# Side-chain swaps at the interface of a nanobody and a haloacid dehalogenase

The starting design was a nanobody (VHH) set against a patch of helices, strands and loops on a bacterial haloacid dehalogenase.

Starting design: QVQLQESGGGLVQPGGSLRLSCAASGSILSLYRVGWYRQAPGKQREQVATIFKNGTIIYADSVKGRFTISRDNAKNTVYLQMNSLKPEDTAVYYCNAFDFIGGGGYEDSWGQGTQVTVSS

Target sequence: MQVVIFDFYGVIYNPLTSQPTAGLREFVELLNAQAVHCGVASSTQSSTIETFLQEHGLDSYFPVVIGSDKVTRIKPDPECYRAVAKAYTVQPADCIVIDDSLDAVAEAKQAGFETVFFGNDLDSFEKIATLLKL

The two are predicted to dock like this:
């Protein structure tokens, strides 16, 4: 519970609106208030993610961004999640992965991460905040 | 791989101050993160203060408001200003640098450490 690792497409980025997902900013602010750090793990290029975050004033919450250019194997391989953990010098067990891919969530769980599937009953950050007792 | 050398440790009374320096063998501006860790006898190494490449700074809760990390890119040096020191700050302080080297690889470099002792 020291780091929350976010998927980009469909989690941070809302493809229907081309904007940050509703409630994301409030959620990362709650995490920051609890001294919980945030990172991004995605199959998208890091520079694309970083540009999006900067354009929306979110970059200071995400000092660690691990895109396709930082790994040898893309999702569902857990390499990108491990890279975020390594960049924060924490263990997988200290992290929560929020991702909208069932295969990626399953592989992250097998790699020792705590996981939240973004979808179904947990399709908003408000619901995830309640689950995590934030 | 960057080489790191800490200096500035020593013995100080409670309430005192010390400034640690970490000289790097190469540019620190391009590193993904650089910062300070500490290890007290019988305890695990813990993060103290970190600067990420994007300028974000993270402090351990136990040092917030008392310690300040800074860097001098022209001198390739990272500093830790330690004020209002307490006996529980007694530890070996290590400078650390981390960077991605492409193709999924990374480098994690550590200095040899400098002792800080806070005692009356």
């Amino acid at each position: 519970m020291q780091v929350v690792i976010f998927d980009f497409y469909g989690v941070i980025y809302n493809p229907l609106t081309s904007q940050p997902t509703a409630g994301l900013r409030e959620f990362v602010e709650l995490l920051n208030a609890q001294a919980v750090h945030c990172g991004v793990a995605s199959s998208t290029q890091s520079s694309t993610i970083e540009t999006f975050l900067q354009e929306h004033g979110l970059d200071s919450y995400f000092p660690v961004v691990i895109g396709s250019d930082k790994v040898t194997r893309i999702k569902p391989d857990p390499e990108c999640y491990r890279a975020v953990a390594k960049a924060y010098t924490v263990q997988p067990a200290d992290c929560i992965v929020i991702d909208d891919s069932l295969d990626a969530v399953a592989e992250a769980k097998q790699a020792g991460f705590e996981t939240v599937f973004f979808g179904n009953d947990l399709d908003s950050f408000e619901k995830i905040a309640t689950l995590l007792k934030l | 791989q960057v080489q790191l050398q800490e200096s500035g440790g020593g013995l100080v009374q409670p309430g005192g101050s010390l400034r640690l320096s970490c000289a790097a063998s190469g540019s620190i501006l391009s590193l993904y993160r650089v910062g300070w860790y500490r290890q007290a006898p019988g305890k695990q190494r813990e993060q103290v203060a970190t600067i990420f490449k994007n300028g974000t700074i993270i402090y351990a809760d136990s040092v917030k408001g008392r310690f300040t990390i800074s860097r001098d890119n022209a001198k390739n040096t990272v500093y830790l200003q330690m004020n209002s020191l307490k006996p529980e700050d007694t530890a070996v302080y290590y400078c650390n640098a981390f960077d991605f080297i492409g193709g999924g690889g990374y480098e994690d470099s550590w200095g040899q450490g400098t002792q800080v002792t806070v005692s009356s």

Numbering runs sequentially along each chain, not by an antibody scheme. In CDR1, Tyr32 lay on target Val64, while Arg33 hydrogen-bonded to the target's Ala87 backbone and, like framework Tyr37, to target Thr89. CDR2 gathered around target Pro63. In CDR3, Phe100 rested on target Ile66 and Lys70, and Phe98 and Tyr106 met target Lys86.

All structures and outcomes were computed, not measured, with each effect judged by comparing predicted interfaces. Each trial altered the best binder so far, the incumbent.

## Trial 1

Swapping tyrosine 32 to phenylalanine, threonine 56 to valine and phenylalanine 98 to leucine was predicted to stabilize the complex. Residue 32 lost its hydrogen bond to the target's Val65 backbone but added target Ile66 and Ala87 to its packing, suggesting that a nonpolar ring suited this hydrophobic patch. Val56 reached target Ser60 as well as Pro63, and Leu98 stayed on target Lys86 and Ala87. Binder Asp108 gained a salt bridge to that lysine. All three swaps were kept, their individual contributions unresolved.

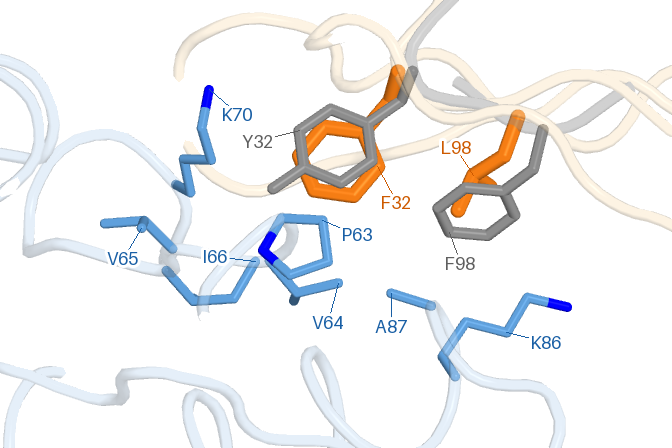
Tyrosine 32 to phenylalanine and phenylalanine 98 to leucine near target Val64, Ile66, Lys86 and Ala87, with old side chains gray, new ones orange and target residues blue. Throughout, dashed lines are the polar contacts of just the one model drawn; some don't hold up in repeat predictions, and the text doesn't count them.

## Trial 2

Together, phenylalanine 32 to glycine and phenylalanine 52 to tyrosine were predicted to destabilize the complex greatly. Gly32 kept none of the ring's contacts with target Val64, Ile66 and Ala87. Tyr52 retained its packing and added a hydrogen bond to the target's Ala87 backbone. Uncovering the hydrophobic patch was a plausible cost, although the tyrosine may have contributed.

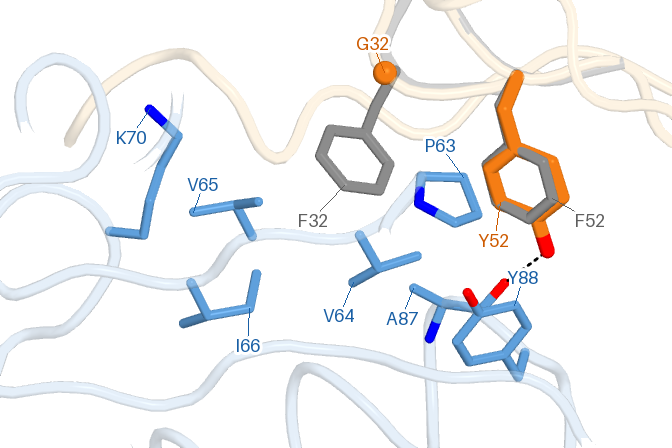
Phenylalanine 32 to glycine and phenylalanine 52 to tyrosine near target Val64, Ile66, Ala87 and Tyr88.

## Trial 3

The swap of isoleucine 101 to leucine was predicted to stabilize the complex and was carried forward. Isoleucine had made no lasting contact, and leucine only grazed target Asp69 and Lys70. However, binder Phe100 gained packing on target Ala87, Gly103 formed a backbone hydrogen bond with target Asp69, and Arg33 recovered its original bond to target Thr89. Moving the side-chain branch away from the backbone may have let CDR3 settle more closely.

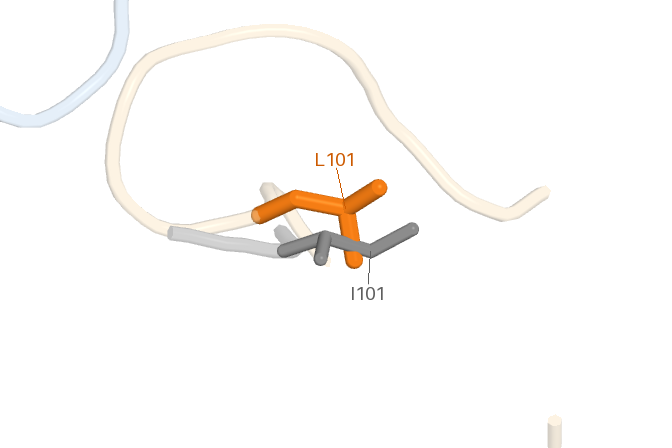
Isoleucine 101 to leucine, with no target residue close enough to be drawn.

## Trial 4

Valine 56 to isoleucine, paired with glycine 104 to alanine, was predicted to destabilize the complex sharply. Ile56 still met target Ser60 and Pro63, but nearby binder Asn54 lost its hold on target Asp59 and Pro63. Gly104 had skimmed target Asp69 through Thr72 and Glu79, whereas alanine brushed only Thr72, and the backbone bond from binder Gly103 disappeared. Added bulk could have disturbed either loop.

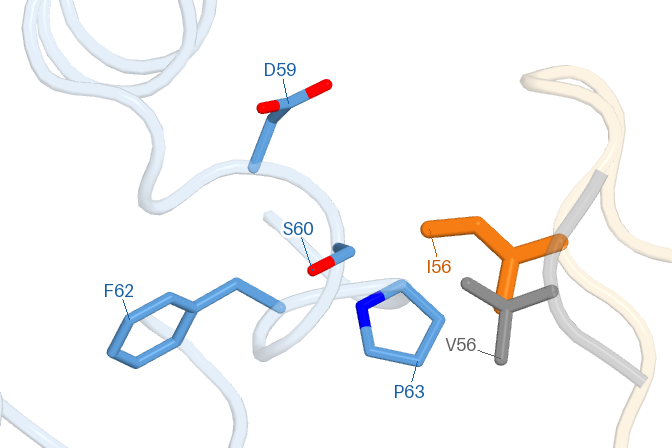
Valine 56 to isoleucine beside target Asp59, Ser60 and Pro63.

## Trial 5

Changing glycine 102 to alanine and tyrosine 106 to glutamate was predicted to stabilize the complex, giving a new incumbent. Residue 102 remained in marginal contact with target Asp69, and residue 106 still lay against target Lys86, whose positive charge may have favored glutamate even without a salt bridge. A backbone hydrogen bond from binder Gly105 to target Lys70 replaced that from Gly103 to target Asp69, and framework Gln47 reached target Thr89. Neither swap was tested alone.

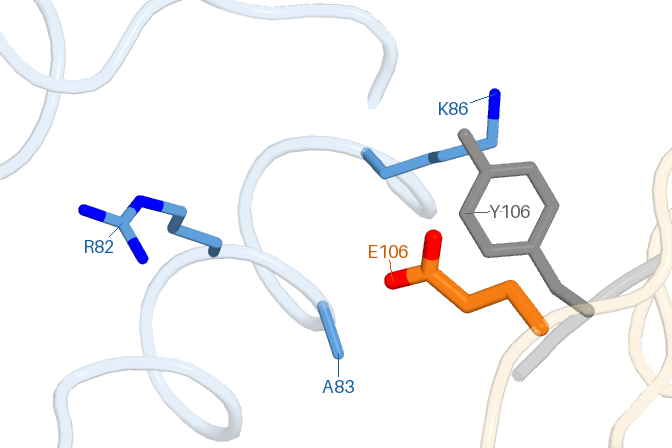
Tyrosine 106 to glutamate beside target Arg82, Ala83 and Lys86.

## Trial 6

Strong destabilization was predicted for aspartate 108 to asparagine. The similarly sized but neutral amide lost the salt bridge to target Lys86 and scarcely reached it. Binder Glu106 bridged to the lysine instead without making up the loss, which suggested that the placement of the negative charge mattered.

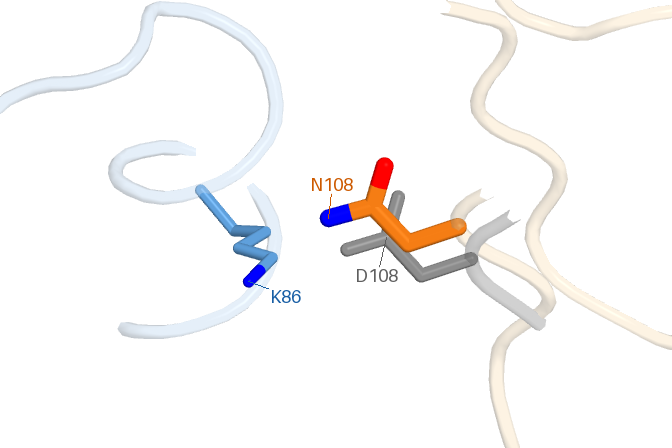
Aspartate 108 to asparagine beside target Lys86.

## Trial 7

Glycine 105 to serine was predicted to destabilize the complex. The backbone hydrogen bond to target Lys70 vanished, and serine found no consistent partner. New bonds from binder Phe100, Gly103 and Glu106 did not compensate. Glycine probably allowed a backbone shape or close approach that a side chain hindered.

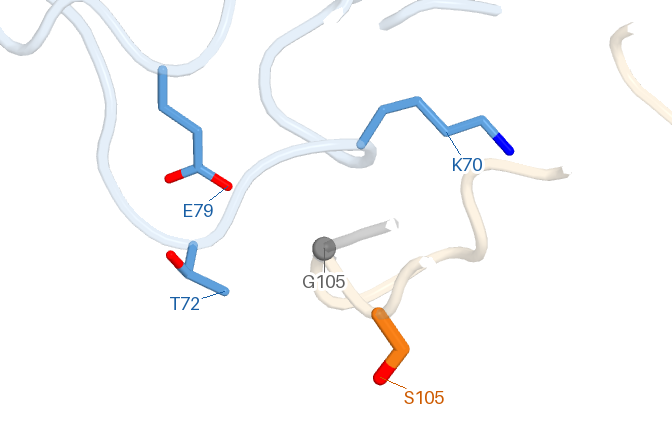
Glycine 105 to serine near target Lys70, Thr72 and Glu79.

## Trial 8

Swapping glycine 104 to valine was predicted to make the complex less stable. Of glycine's light contacts along target Asp69 through Thr72, only the last survived, and binder Gly105 lost its bond to target Lys70. The side chain appeared to keep CDR3 from lying along the target surface.

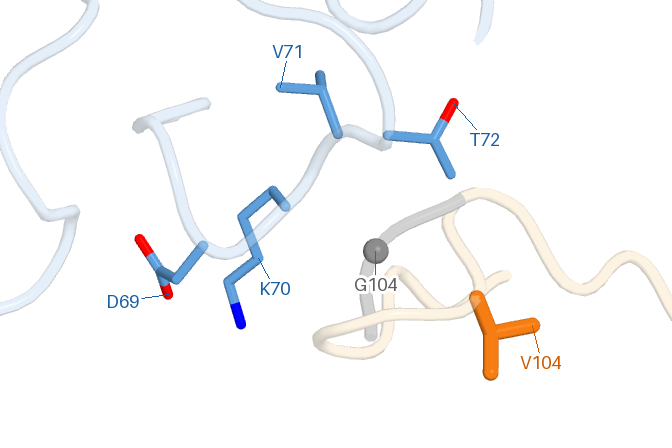
Glycine 104 to valine near target Asp69, Lys70, Val71 and Thr72.

## Trial 9

Glycine 103 to leucine with glycine 104 to tyrosine was predicted to destabilize the complex markedly. Both glycines had lain lightly against target Val71 and Thr72. In a shifted pose, Leu103 met target Ala83 and Tyr104 met target Glu79, while binder Phe32 left target Ile66 and Lys70. The new packing seemed to come at the expense of the established fit.

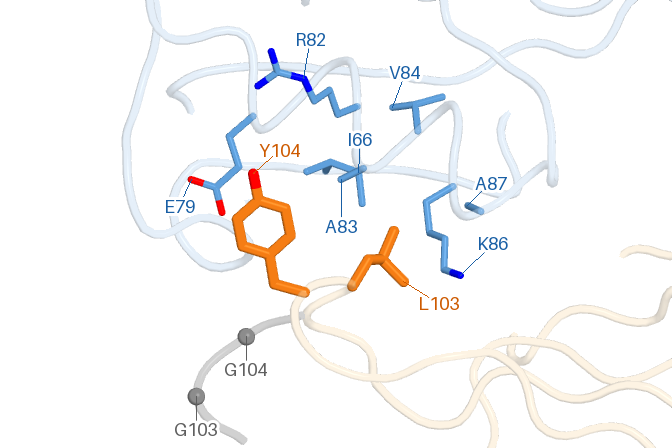
Glycine 103 to leucine and glycine 104 to tyrosine near target Glu79 and Ala83, with the old binder overlaid on the new pose.

## Trial 10

A large destabilization was predicted on swapping arginine 33 to phenylalanine and leucine 98 to tyrosine. Arg33 had hydrogen-bonded to the backbone of target Lys86 and Ala87, the residues on which Leu98 rested. No reliable pose emerged, so new contacts could not be read. Phenylalanine cannot donate those bonds, and tyrosine may have crowded the site.

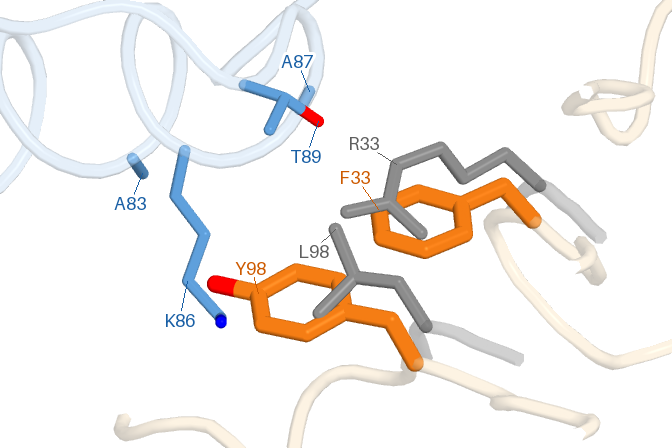
Arginine 33 to phenylalanine and leucine 98 to tyrosine near target Lys86, Ala87 and Thr89.

## Trial 11

Arginine 33 to methionine and phenylalanine 52 to threonine were jointly predicted to destabilize the complex severely. The binder could not be placed with confidence. The swaps removed both arginine's hydrogen-bond donors and the ring that had covered target Pro63, Val64, Ala87 and Tyr88, and either loss might have been responsible.

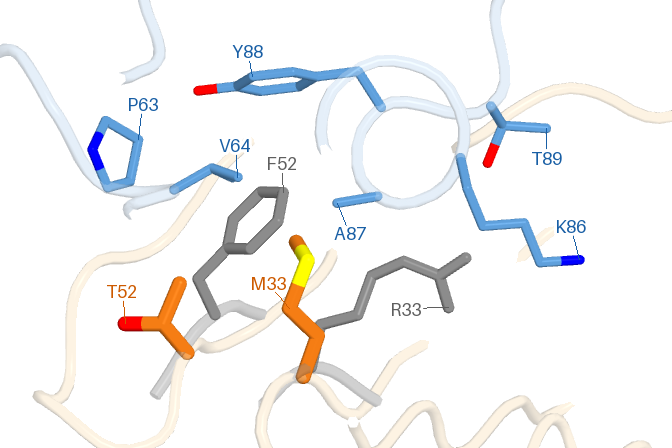
Arginine 33 to methionine and phenylalanine 52 to threonine near target Pro63, Val64, Ala87 and Tyr88.

## Trial 12

Combining valine 56 to phenylalanine with glycine 105 to leucine was predicted to leave the complex far less stable. Phe56 kept target Pro63 and added His37, but binder Asn54 lost its bond to target Asp59. Leu105, like serine earlier, gave up the backbone bond to target Lys70. This fitted a need for glycine, though the larger ring may have shared the cost.

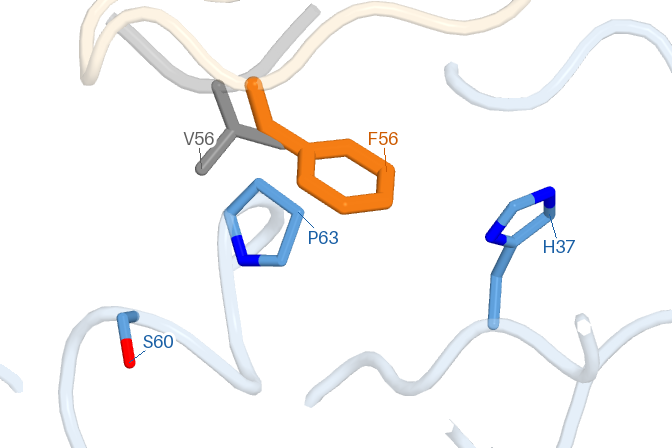
Valine 56 to phenylalanine beside target His37, Ser60 and Pro63.

## Trial 13

Arginine 33 to leucine, made alongside asparagine 54 to aspartate, was predicted to destabilize the complex greatly. The pose was too uncertain to assign contacts. Both original residues had bonded to the target backbone, Arg33 at Lys86 and Ala87, and Asn54 at Asp59. Neither new side chain normally donates hydrogen bonds, which offered a possible explanation.

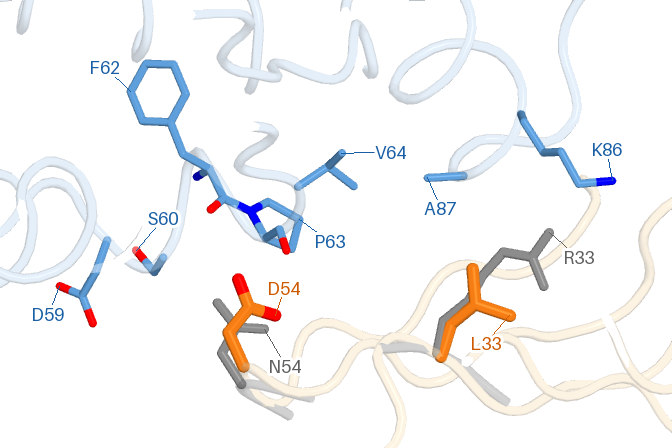
Arginine 33 to leucine and asparagine 54 to aspartate, overlaid on the earlier pose near target Asp59, Pro63, Lys86 and Ala87.

## Trial 14

Glycine 104 to asparagine was predicted to destabilize the complex strongly. Like valine, asparagine kept only a faint contact with target Thr72, and the bond from binder Gly105 to target Lys70 was lost. Polar and nonpolar replacements thus both pointed to a need for glycine's compactness or flexibility. The contacts did not explain why asparagine cost more.

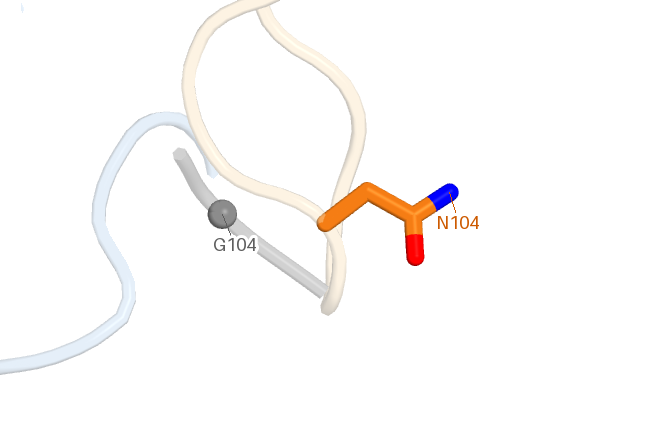
Glycine 104 to asparagine, with the old binder overlaid on the new pose and no target residue near enough to be drawn.

## Trial 15

Three swaps, phenylalanine 52 to tyrosine, glycine 104 to alanine and glutamate 106 to phenylalanine, were predicted to destabilize the complex substantially. Tyr52 again bonded to the target's Ala87 backbone, and Phe106 spread over target Ile66, Lys70, Ala83 and Lys86. However, Ala104 lost steady contact, binder Phe100 left target Ile66, and binder Phe32 left target Lys70. The new ring may have displaced its neighbors, although no swap was isolated.

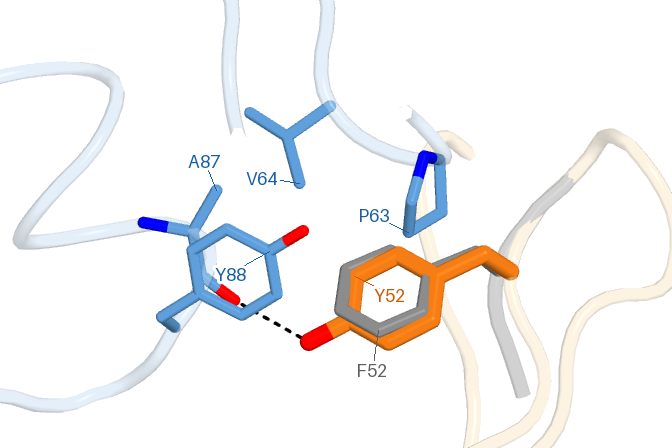
Phenylalanine 52 to tyrosine beside target Pro63, Val64, Ala87 and Tyr88.

## Trial 16

Swapping asparagine 54 to glutamine and glycine 103 to tyrosine brought a large predicted destabilization. The longer amide moved its hydrogen bond along the target backbone from Asp59 to Pro63. Tyr103 lay against target Asp69 and bonded to its backbone, but binder Gly105 released target Lys70, and binder Arg33 and Leu98 lost packing on target Ala87. These losses apparently outweighed the gains.

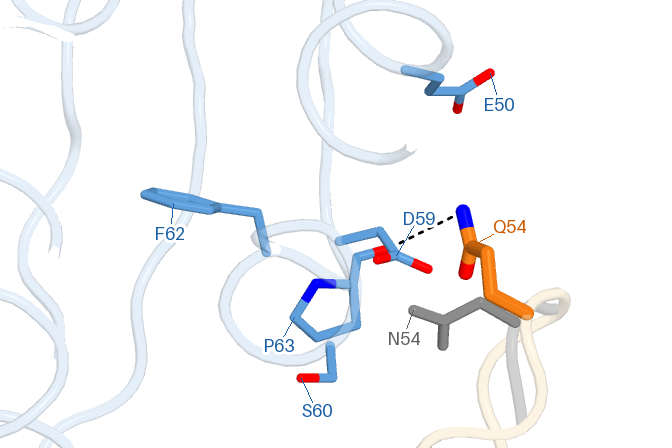
Asparagine 54 to glutamine near target Asp59, Ser60 and Pro63.

## Trial 17

Phenylalanine 52 to proline with glycine 103 to alanine was predicted to destabilize the complex severely. No dependable pose was found. Proline removed the ring that had covered target Pro63, Val64, Ala87 and Tyr88 and may have distorted CDR2, while alanine could have restricted CDR3.

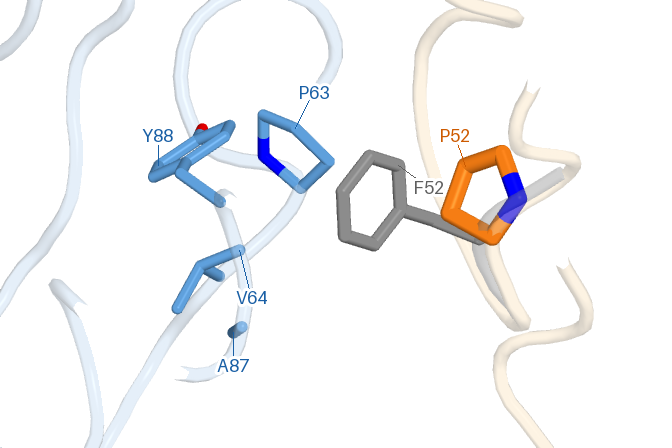
Phenylalanine 52 to proline, overlaid on the earlier pose near target Pro63, Val64, Ala87 and Tyr88.

## The final design and what the predictions favored

The best design emerged from trial 5 and was predicted to form a far more stable complex than the starting design. Its new residues were Phe32, Val56, Leu98, Leu101, Ala102 and Glu106.

Final design: QVQLQESGGGLVQPGGSLRLSCAASGSILSLFRVGWYRQAPGKQREQVATIFKNGVIIYADSVKGRFTISRDNAKNTVYLQMNSLKPEDTAVYYCNALDFLAGGGEEDSWGQGTQVTVSS

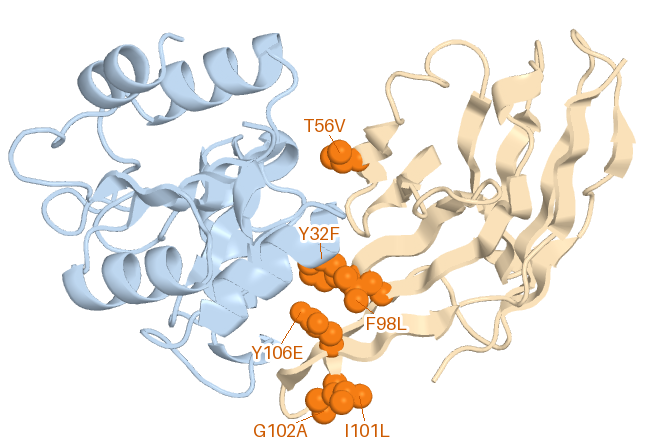
The final complex, with the target pale blue, the binder pale orange and side chains that differ from the start as orange spheres.

The predictions favored a hydrophobic center, with binder Phe32, Phe52 and Phe100 covering target Pro63, Val64, Ile66, Ala87 and Tyr88, flanked by aliphatic side chains at binder positions 56, 58 and 98. Around it stood hydrogen-bonding groups: Arg33 and Asn54 for the target backbone, and Tyr37 for target Thr89. Target Lys86 was best met by a negative charge at binder position 108, with Glu106 alongside. Within CDR3, the predictions preferred leucine to isoleucine at 101, and glycine at 104 and 105.

The clearest changes to avoid were neutralizing Asp108 and adding side chains at 104 or 105. Removing the ring at 32 or replacing Arg33, Phe52, Asn54 or Gly103 was also disfavored, though only combined swaps supported this. Extra contacts from larger side chains brought no predicted benefit when existing packing and backbone hydrogen bonds were lost in exchange.